Client: The target is a DUF427 domain-containing protein from Hyphomicrobiales: MPHKEHPISFSVNSGLVTVRLGDLLLARSSRAVIVSEAGRPDVIYIPRHNVRMAHMQRSDKITTCPHKGAASYYSLMRDKTFVPDIAWSYENPYPAISRIAHCLSFDPKKVEIEMSDLPSGDADSEALKPGP

The starting nanobody, with both chains numbered sequentially, is: QVQLVESGGGLVQAGGSLRLSCAASGRTSTILQVGWFRQAPGKERESVAAIRGFSNGTHYADSVKGRFTISRDNSKNTVYLQMNSLKPEDTAVYYCAASRRWTGFTEESIKYWGQGTQVTVSS

The two are predicted to dock like this:
């Protein structure tokens, strides 16, 4: 049977996505991918190269989705700050979701995720700077 | 850049129903949540319900769960609040609100506000 009863679709957002924990910028991307699944809230996936991976530590947690495969989890580790399993990634996803293979999604209960317009003035060196 | 226009408010008896509408126009592409706040006389404005712009993900204040339903019609760029089993305590000005944040639907997170529509629930 085709996967018609569990459609998964991808859309490219038209803005700048930022992920923060307080004043700490964890990710900033104009190339985030929104994953929509029937009956579930949309999930924002951010390309790995737009995530400050130096603050991330791979955790022992793994979960399995019958439609996406196994998700690996990452914890925030910086100075004295530790946030367990703040993000996840499908590093070896089923082929149908290969679009997000190199992306992370953050737990929305643990971070603030915001979308804004891309800078519309002079497209100068300020375009992707962290926070206000 | 984004305008939100509410309609559907009015006077209703306790136990009755109303449906509020919020039509959005302008540059809506960065709006991640749309929902409703309300403010009763002499009280702080409070969150009522919110829906995400790309899906049916919803959130409700405890005081309205089971009685209010938020929904969206993407073809009309309109969000609805169906209010059933209304109580005098629901009397307030209801404001449509839009946020660029993925989570948290608080007054501080709101970027755009509608002008408000009065809902009055009698006796």
């Amino acid at each position: 049977m085709p996967h018609k009863e569990h459609p998964i679709s991808f859309s490219v957002n038209s803005g700048l996505v930022t992920v923060r924990l307080g004043d700490l910028l964890l990710a900033r991307s104009s190339r985030a991918v929104i994953v929509s699944e029937a009956g579930r809230p949309d999930v924002i996936y951010i390309p790995r190269h737009n995530v400050r991976m130096a603050h991330m530590q791979r955790s022992d947690k793994i979960t399995t989705c019958p439609h996406k495969g196994a998700a690996s989890y990452y914890s925030l580790m910086r100075d004295k700050t530790f946030v367990p399993d703040i993000a996840w990634s499908y590093e070896n996803p089923y082929p149908a979701i290969s679009r997000i293979a190199h992306c992370l999604s953050f737990d929305p209960k643990k971070v603030e995720i915001e979308m804004s317009d891309l800078p519309s003035g002079d497209a100068d060196s300020e375009a992707l700077k962290p926070g206000p | 850049q984004v305008q939100l226009v509410e309609s559907g408010g009015g006077l209703v008896q306790a136990g009755g129903s109303l449906r509020l509408s919020c039509a959005a126009s302008g540059r809506t592409s960065t709006i991640l949540q749309v929902g409703w706040f309300r403010q009763a006389p002499g009280k702080e404005r409070e969150s009522v319900a919110a829906i995400r712009g790309f899906s049916n993900g919803t959130h409700y204040a405890d005081s309205v769960k089971g009685r209010f339903t938020i929904s969206r019609d993407n073809s009309k760029n309109t969000v609805y609040l169906q209010m059933n089993s209304l109580k005098p305590e629901d009397t307030a000005v209801y404001y449509c609100a839009a946020s660029r944040r993925w989570t948290g639907f608080t007054e501080e997170s709101i970027k755009y506000w509608g002008q408000g529509t009065q809902v009055t629930v009698s006796s």

Consultant: All structures and binding changes here are computed predictions, unconfirmed by measurement.

Client: How do tyrosine in place of the binder's Arg52 and leucine in place of Trp102 alter recognition of the target?

Consultant: Predicted recognition improves greatly, making this the working design. In CDR2, arginine only grazes target Pro41, whereas tyrosine packs against Pro41 and Asp42. In CDR3, leucine preserves tryptophan's contacts, including backbone pairing with target Ile113. Binder Gly53 and Ser55 gain hydrogen bonds to target Asp42 and Arg40, respectively, and binder Arg101 gains a salt bridge to target Glu114. Neither substitution can take sole credit.

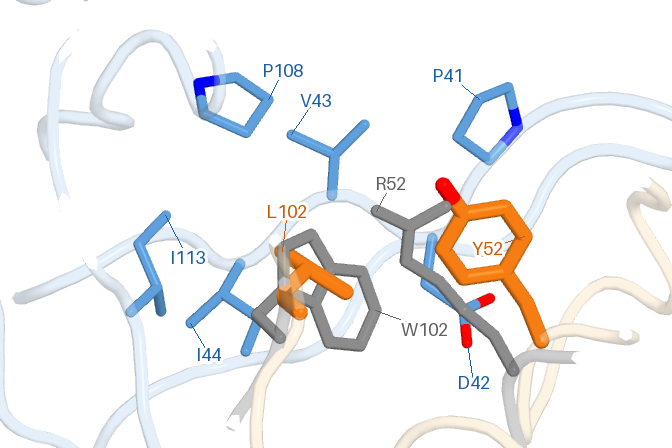
Tyr52 and Leu102 near target Pro41, Asp42 and Ile113, with old side chains gray, new ones orange and target residues blue. In every panel, a dashed line is a polar contact in that particular model; the description keeps to bonds found in a majority of the models.

Client: Do alanine in place of Gly57 and asparagine in place of Arg100 make it bind better?

Consultant: Yes, predicted binding goes up, and both join the working design. Alanine's methyl firms up a faint contact with target Arg40. Asparagine trades a salt bridge with target Glu114 for a hydrogen bond and adds another to Met115's backbone, so charge seems dispensable at position 100.

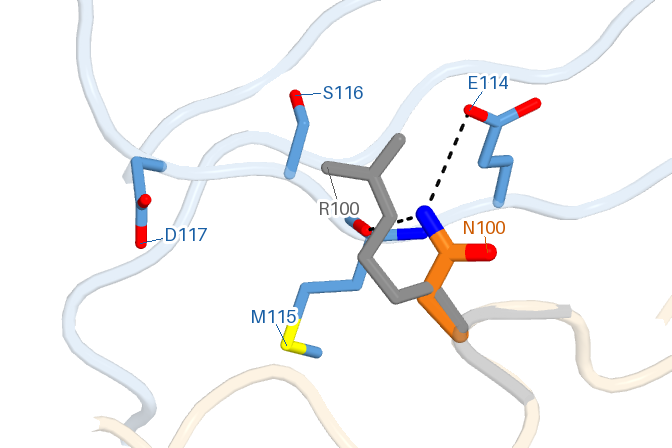
Asparagine in place of Arg100, near target Glu114 and Met115.

Client: Could leucine in place of Thr30 and glycine in place of Ser55 cost it some grip?

Consultant: Yes, the modelled grip loosens sharply. In CDR1, leucine loses threonine's contact with target Met115. Glycine gives up serine's packing on target Ser36, its hydrogen bond to Arg40 and its side-chain bond to Asp42. Binder Gly53 and Phe54 also lose contacts, suggesting that the hydroxyl helps seat CDR2.

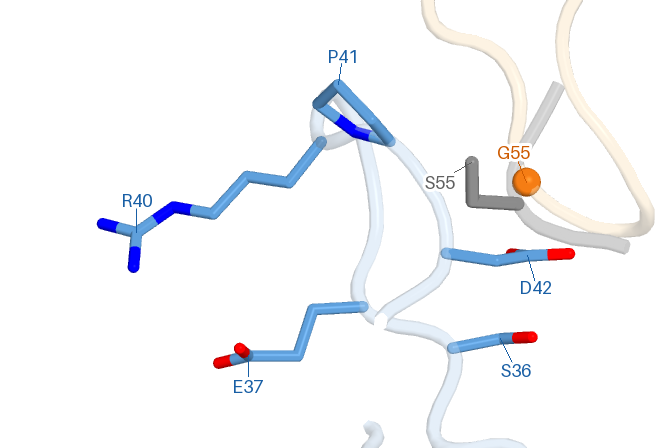
Glycine in place of Ser55, near target Ser36, Arg40 and Asp42.

Client: Is the mutant with leucine in place of Tyr52 and tyrosine in place of Ala57 going to bind worse?

Consultant: Yes, much worse, by prediction. Leucine hardly reaches target Pro41 and Asp42, where the flat ring rested. Tyr57 spreads over target Gly39, Arg40 and Pro41, but that apparently cannot compensate, and binder Phe54 stops packing against target Asp42.

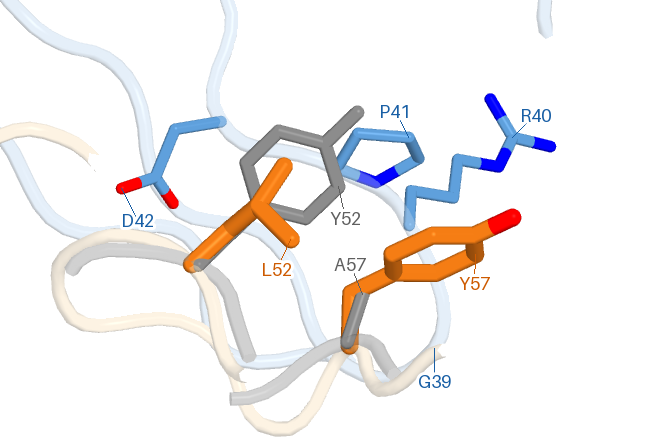
Leu52 and Tyr57 beside target Gly39 through Asp42.

Client: Give me a call on asparagine in place of Gly53 and threonine in place of Phe54: keep, cut or indifferent?

Consultant: Cut; predicted binding worsens. Asn53 loses glycine's backbone hydrogen bond to target Asp42. Threonine keeps its own, but exchanges the ring's packing on target Ser11, Ile34 and Asp42 for Ser36. It is probably too small to cover that partly hydrophobic patch.

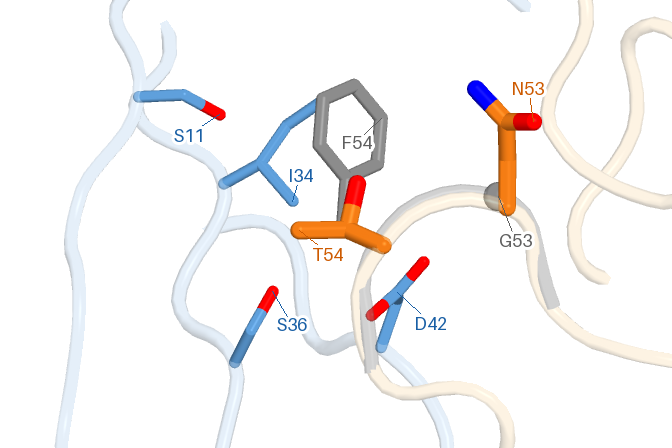
Asn53 and Thr54 near target Ser11, Ile34, Ser36 and Asp42.

Client: Evaluate the effect on affinity of arginine in place of Tyr52 and histidine in place of Ala57.

Consultant: Computed affinity decreases steeply. Arginine finds no lasting contact, even with acidic target Asp42, while histidine shifts from target Arg40 to Pro41. Binder Gly53 also loses its hydrogen bond, so tyrosine's packing may help position the neighbouring backbone.

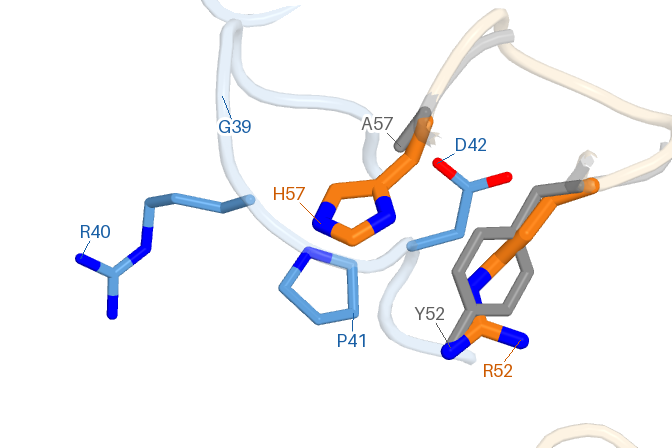
Arg52 and His57 near target Gly39 through Asp42, with the old binder laid onto the new pose.

Client: How does arginine in place of Tyr52, now with glutamine in place of Leu102, alter recognition?

Consultant: Predicted recognition worsens greatly. Arginine only brushes target Pro41 and Asp42, and binder Gly53 and Ser55 lose hydrogen bonds. Glutamine bonds to target Asp42's backbone but forfeits the backbone pairing with Ile113. Its polar amide may be poorly suited to lying against target Ile44 and Ile113.

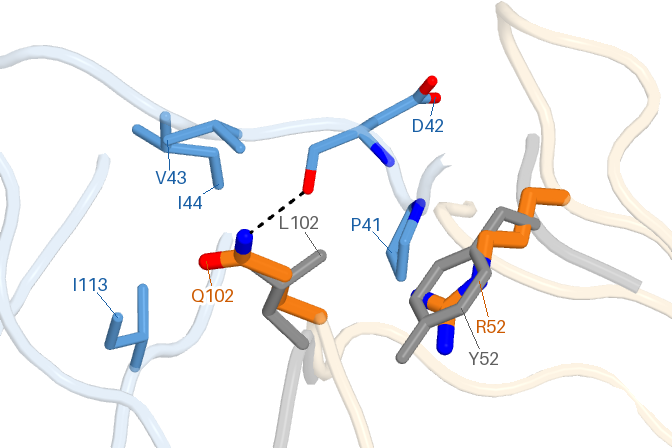
Arg52 and Gln102 near target Pro41, Asp42, Ile44 and Ile113.

Client: Do phenylalanine in place of Thr30 and tryptophan in place of Leu102 improve binding?

Consultant: No, it is predicted to bind far worse. Phenylalanine adds target Gly15 to threonine's contacts, and tryptophan adds target Ile34, Met115 and a hydrogen bond to Asp42. Yet binder Gly53 loses its bond to target Asp42, and binder Arg101 its salt bridge to Glu114. The extra bulk may displace its neighbours.

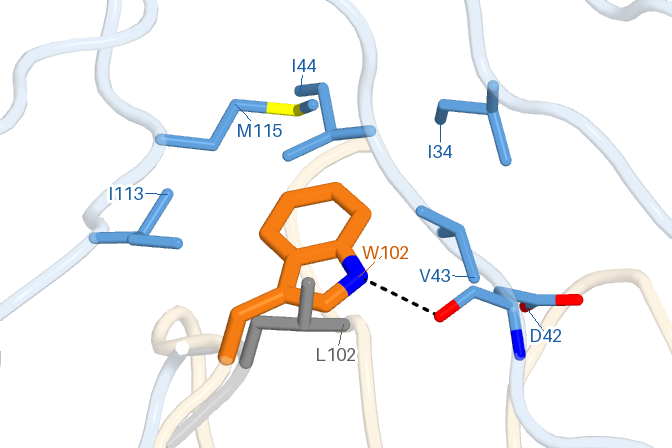
Tryptophan in place of Leu102, among target Ile34, Ile44, Ile113 and Met115.

Client: Could asparagine in place of Tyr52 and arginine in place of Phe54 weaken the grip?

Consultant: Yes, the predicted grip loosens. Asparagine retains tyrosine's partners and adds a hydrogen bond to target Asp42's backbone. Arginine still contacts target Ile34 and Asp42 but loses Ser11. The contacts explain little, though aromatic rings may fit these surfaces more closely.

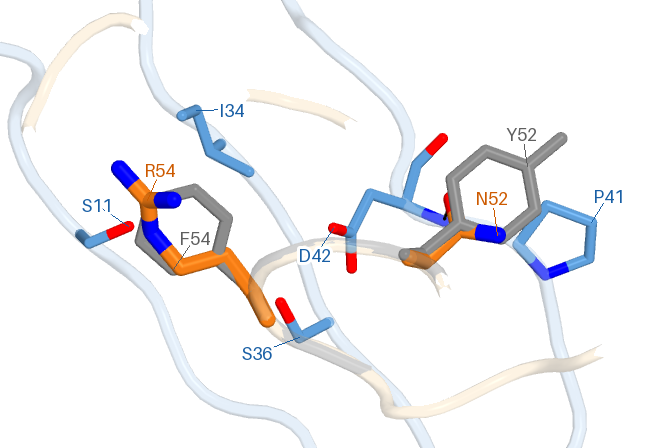
Asn52 and Arg54 near target Ser11, Ile34, Pro41 and Asp42.

Client: Will the mutant with leucine in place of Phe54 and arginine in place of Thr103 bind worse?

Consultant: Yes, far worse in the predictions. Leucine retains target Ser11 and Ile34 but no longer packs against Asp42. Arginine swaps threonine's packing on target Glu112 for a hydrogen bond to Val111's backbone. These modest shifts don't clearly account for so large a drop.

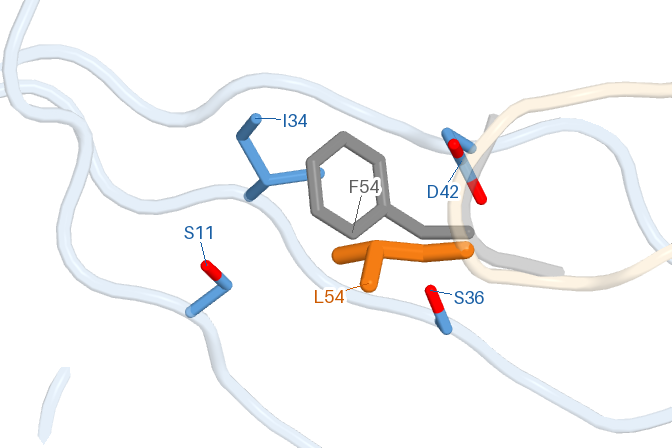
Leucine in place of Phe54, near target Ser11, Ile34 and Asp42.

Client: Keep, cut or indifferent: isoleucine in place of Arg101 and methionine in place of Leu102?

Consultant: Cut; modelled binding worsens. Methionine reproduces leucine's contacts. Isoleucine still lies against target Glu112 and Glu114 but cannot form arginine's salt bridges with them, making lost charge pairing the likelier cause.

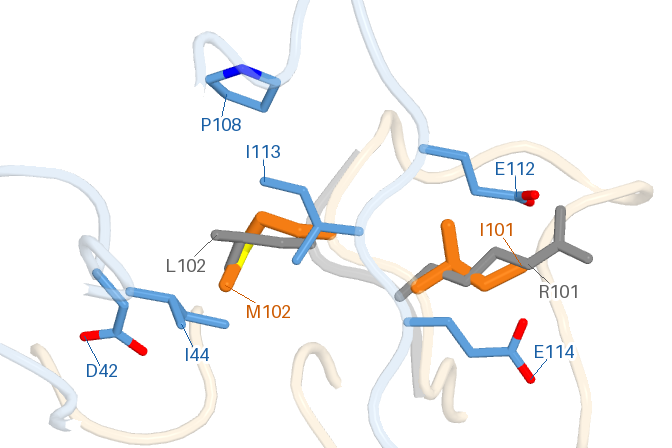
Ile101 and Met102 near target Ile44, Glu112, Ile113 and Glu114.

Client: Evaluate glutamine in place of Leu32 together with phenylalanine in place of Leu102.

Consultant: Expected affinity decreases sharply. Glutamine still meets target Met115, but puts a polar group against a greasy side chain. Phenylalanine reaches beyond leucine to target Ile34, Glu114 and Met115, while binder Gly53 loses its bond to target Asp42. That echoes the tryptophan mutant and suggests crowding.

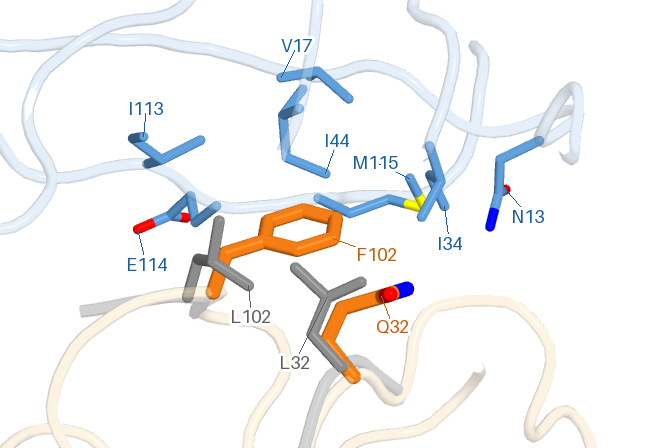
Gln32 and Phe102 near target Ile34, Ile44, Ile113 and Met115.

Client: How does isoleucine in place of both Arg101 and Thr103 alter recognition?

Consultant: Computed recognition worsens greatly. The salt bridges to target Glu112 and Glu114 disappear again, and Ile103 leaves Glu112, only skimming target Pro108 and Val111. Both mutants lacking Arg101 fare worse, which supports a need for its charge, although neither isolates it.

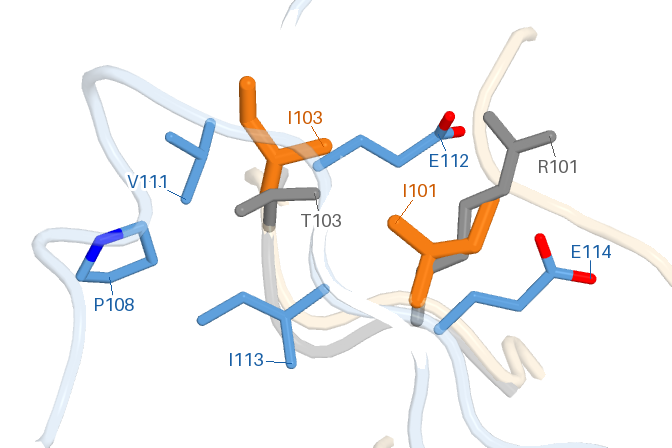
Ile101 and Ile103 beside target Pro108 and Val111 through Glu114.

Client: Do glycine in place of Thr103 and proline in place of Gly104 make it bind better?

Consultant: Yes, predicted binding goes up, and this becomes the working design. Glycine drops threonine's contact with target Glu112, while position 104 previously had no stable partner. Both new residues merely graze target Pro108, and binder Ala57 now packs on target Gly39. The contacts hardly explain the gain; a glycine–proline pair may favor a helpful CDR3 turn.

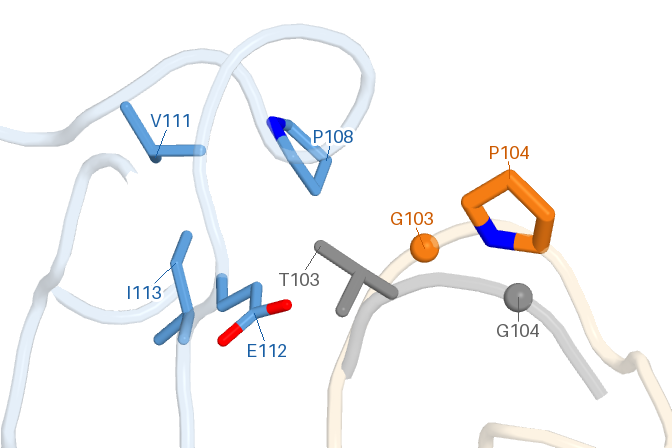
Gly103 and Pro104 near target Pro108 and Glu112.

Client: Could serine in place of Gly53 and phenylalanine in place of Gly103 cost some grip?

Consultant: No, the predicted grip stays about as before, so the working design is unchanged. Serine preserves the backbone hydrogen bond to target Asp42. Phenylalanine adds packing on target Pro108 and Lys109, but binder Arg101 loses its salt bridge to target Glu114, perhaps cancelling the benefit.

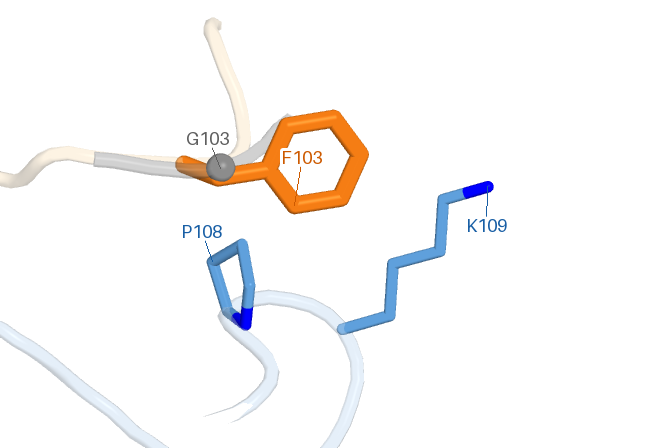
Phenylalanine in place of Gly103, beside target Pro108 and Lys109.

Client: Which design comes out best?

Consultant: The one carrying Tyr52, Ala57, Asn100, Leu102, Gly103 and Pro104. It has a confidently modelled interface and is predicted to bind far better than the start: QVQLVESGGGLVQAGGSLRLSCAASGRTSTILQVGWFRQAPGKERESVAAIYGFSNATHYADSVKGRFTISRDNSKNTVYLQMNSLKPEDTAVYYCAASNRLGPFTEESIKYWGQGTQVTVSS

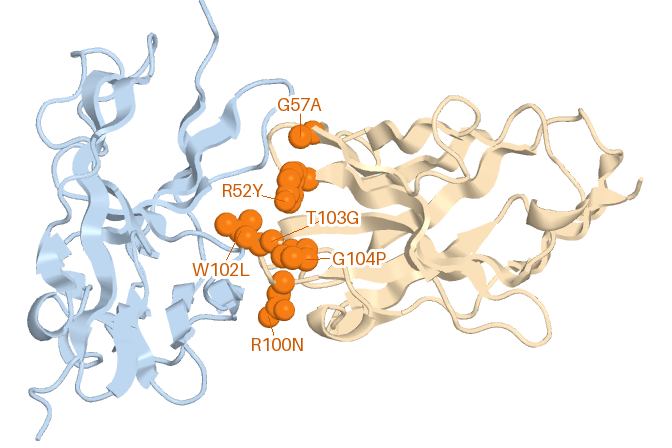
The whole final complex, with the target pale blue, the binder pale orange and side chains that differ from the start as orange spheres.

Client: What does this target want from a binder?

Consultant: The predictions favor holding two regions, though paired substitutions make each residue's role an inference. Around the target's Gly39–Asp42 loop, they favor aromatic rings at binder positions 52 and 54, small residues at 53 and 57, and serine at 55 for hydrogen bonding.

Along the target's Glu112–Met115 strand, they favor backbone pairing through binder positions 100 and 102, with asparagine at 100, positively charged arginine at 101 and medium-sized, hydrophobic leucine at 102, followed by glycine and proline. In CDR1, Thr30 and Leu32 cover target Met115, and the binder's untested Arg27 pairs with target Asp117.

They disfavor removing the rings at 52 and 54, the hydroxyl at 55 or the charge at 101, adding bulk at 30 or 57, and placing aromatic or polar residues at 102. Extra contacts tend not to pay when the hydrogen bonds to target Asp42 are disturbed.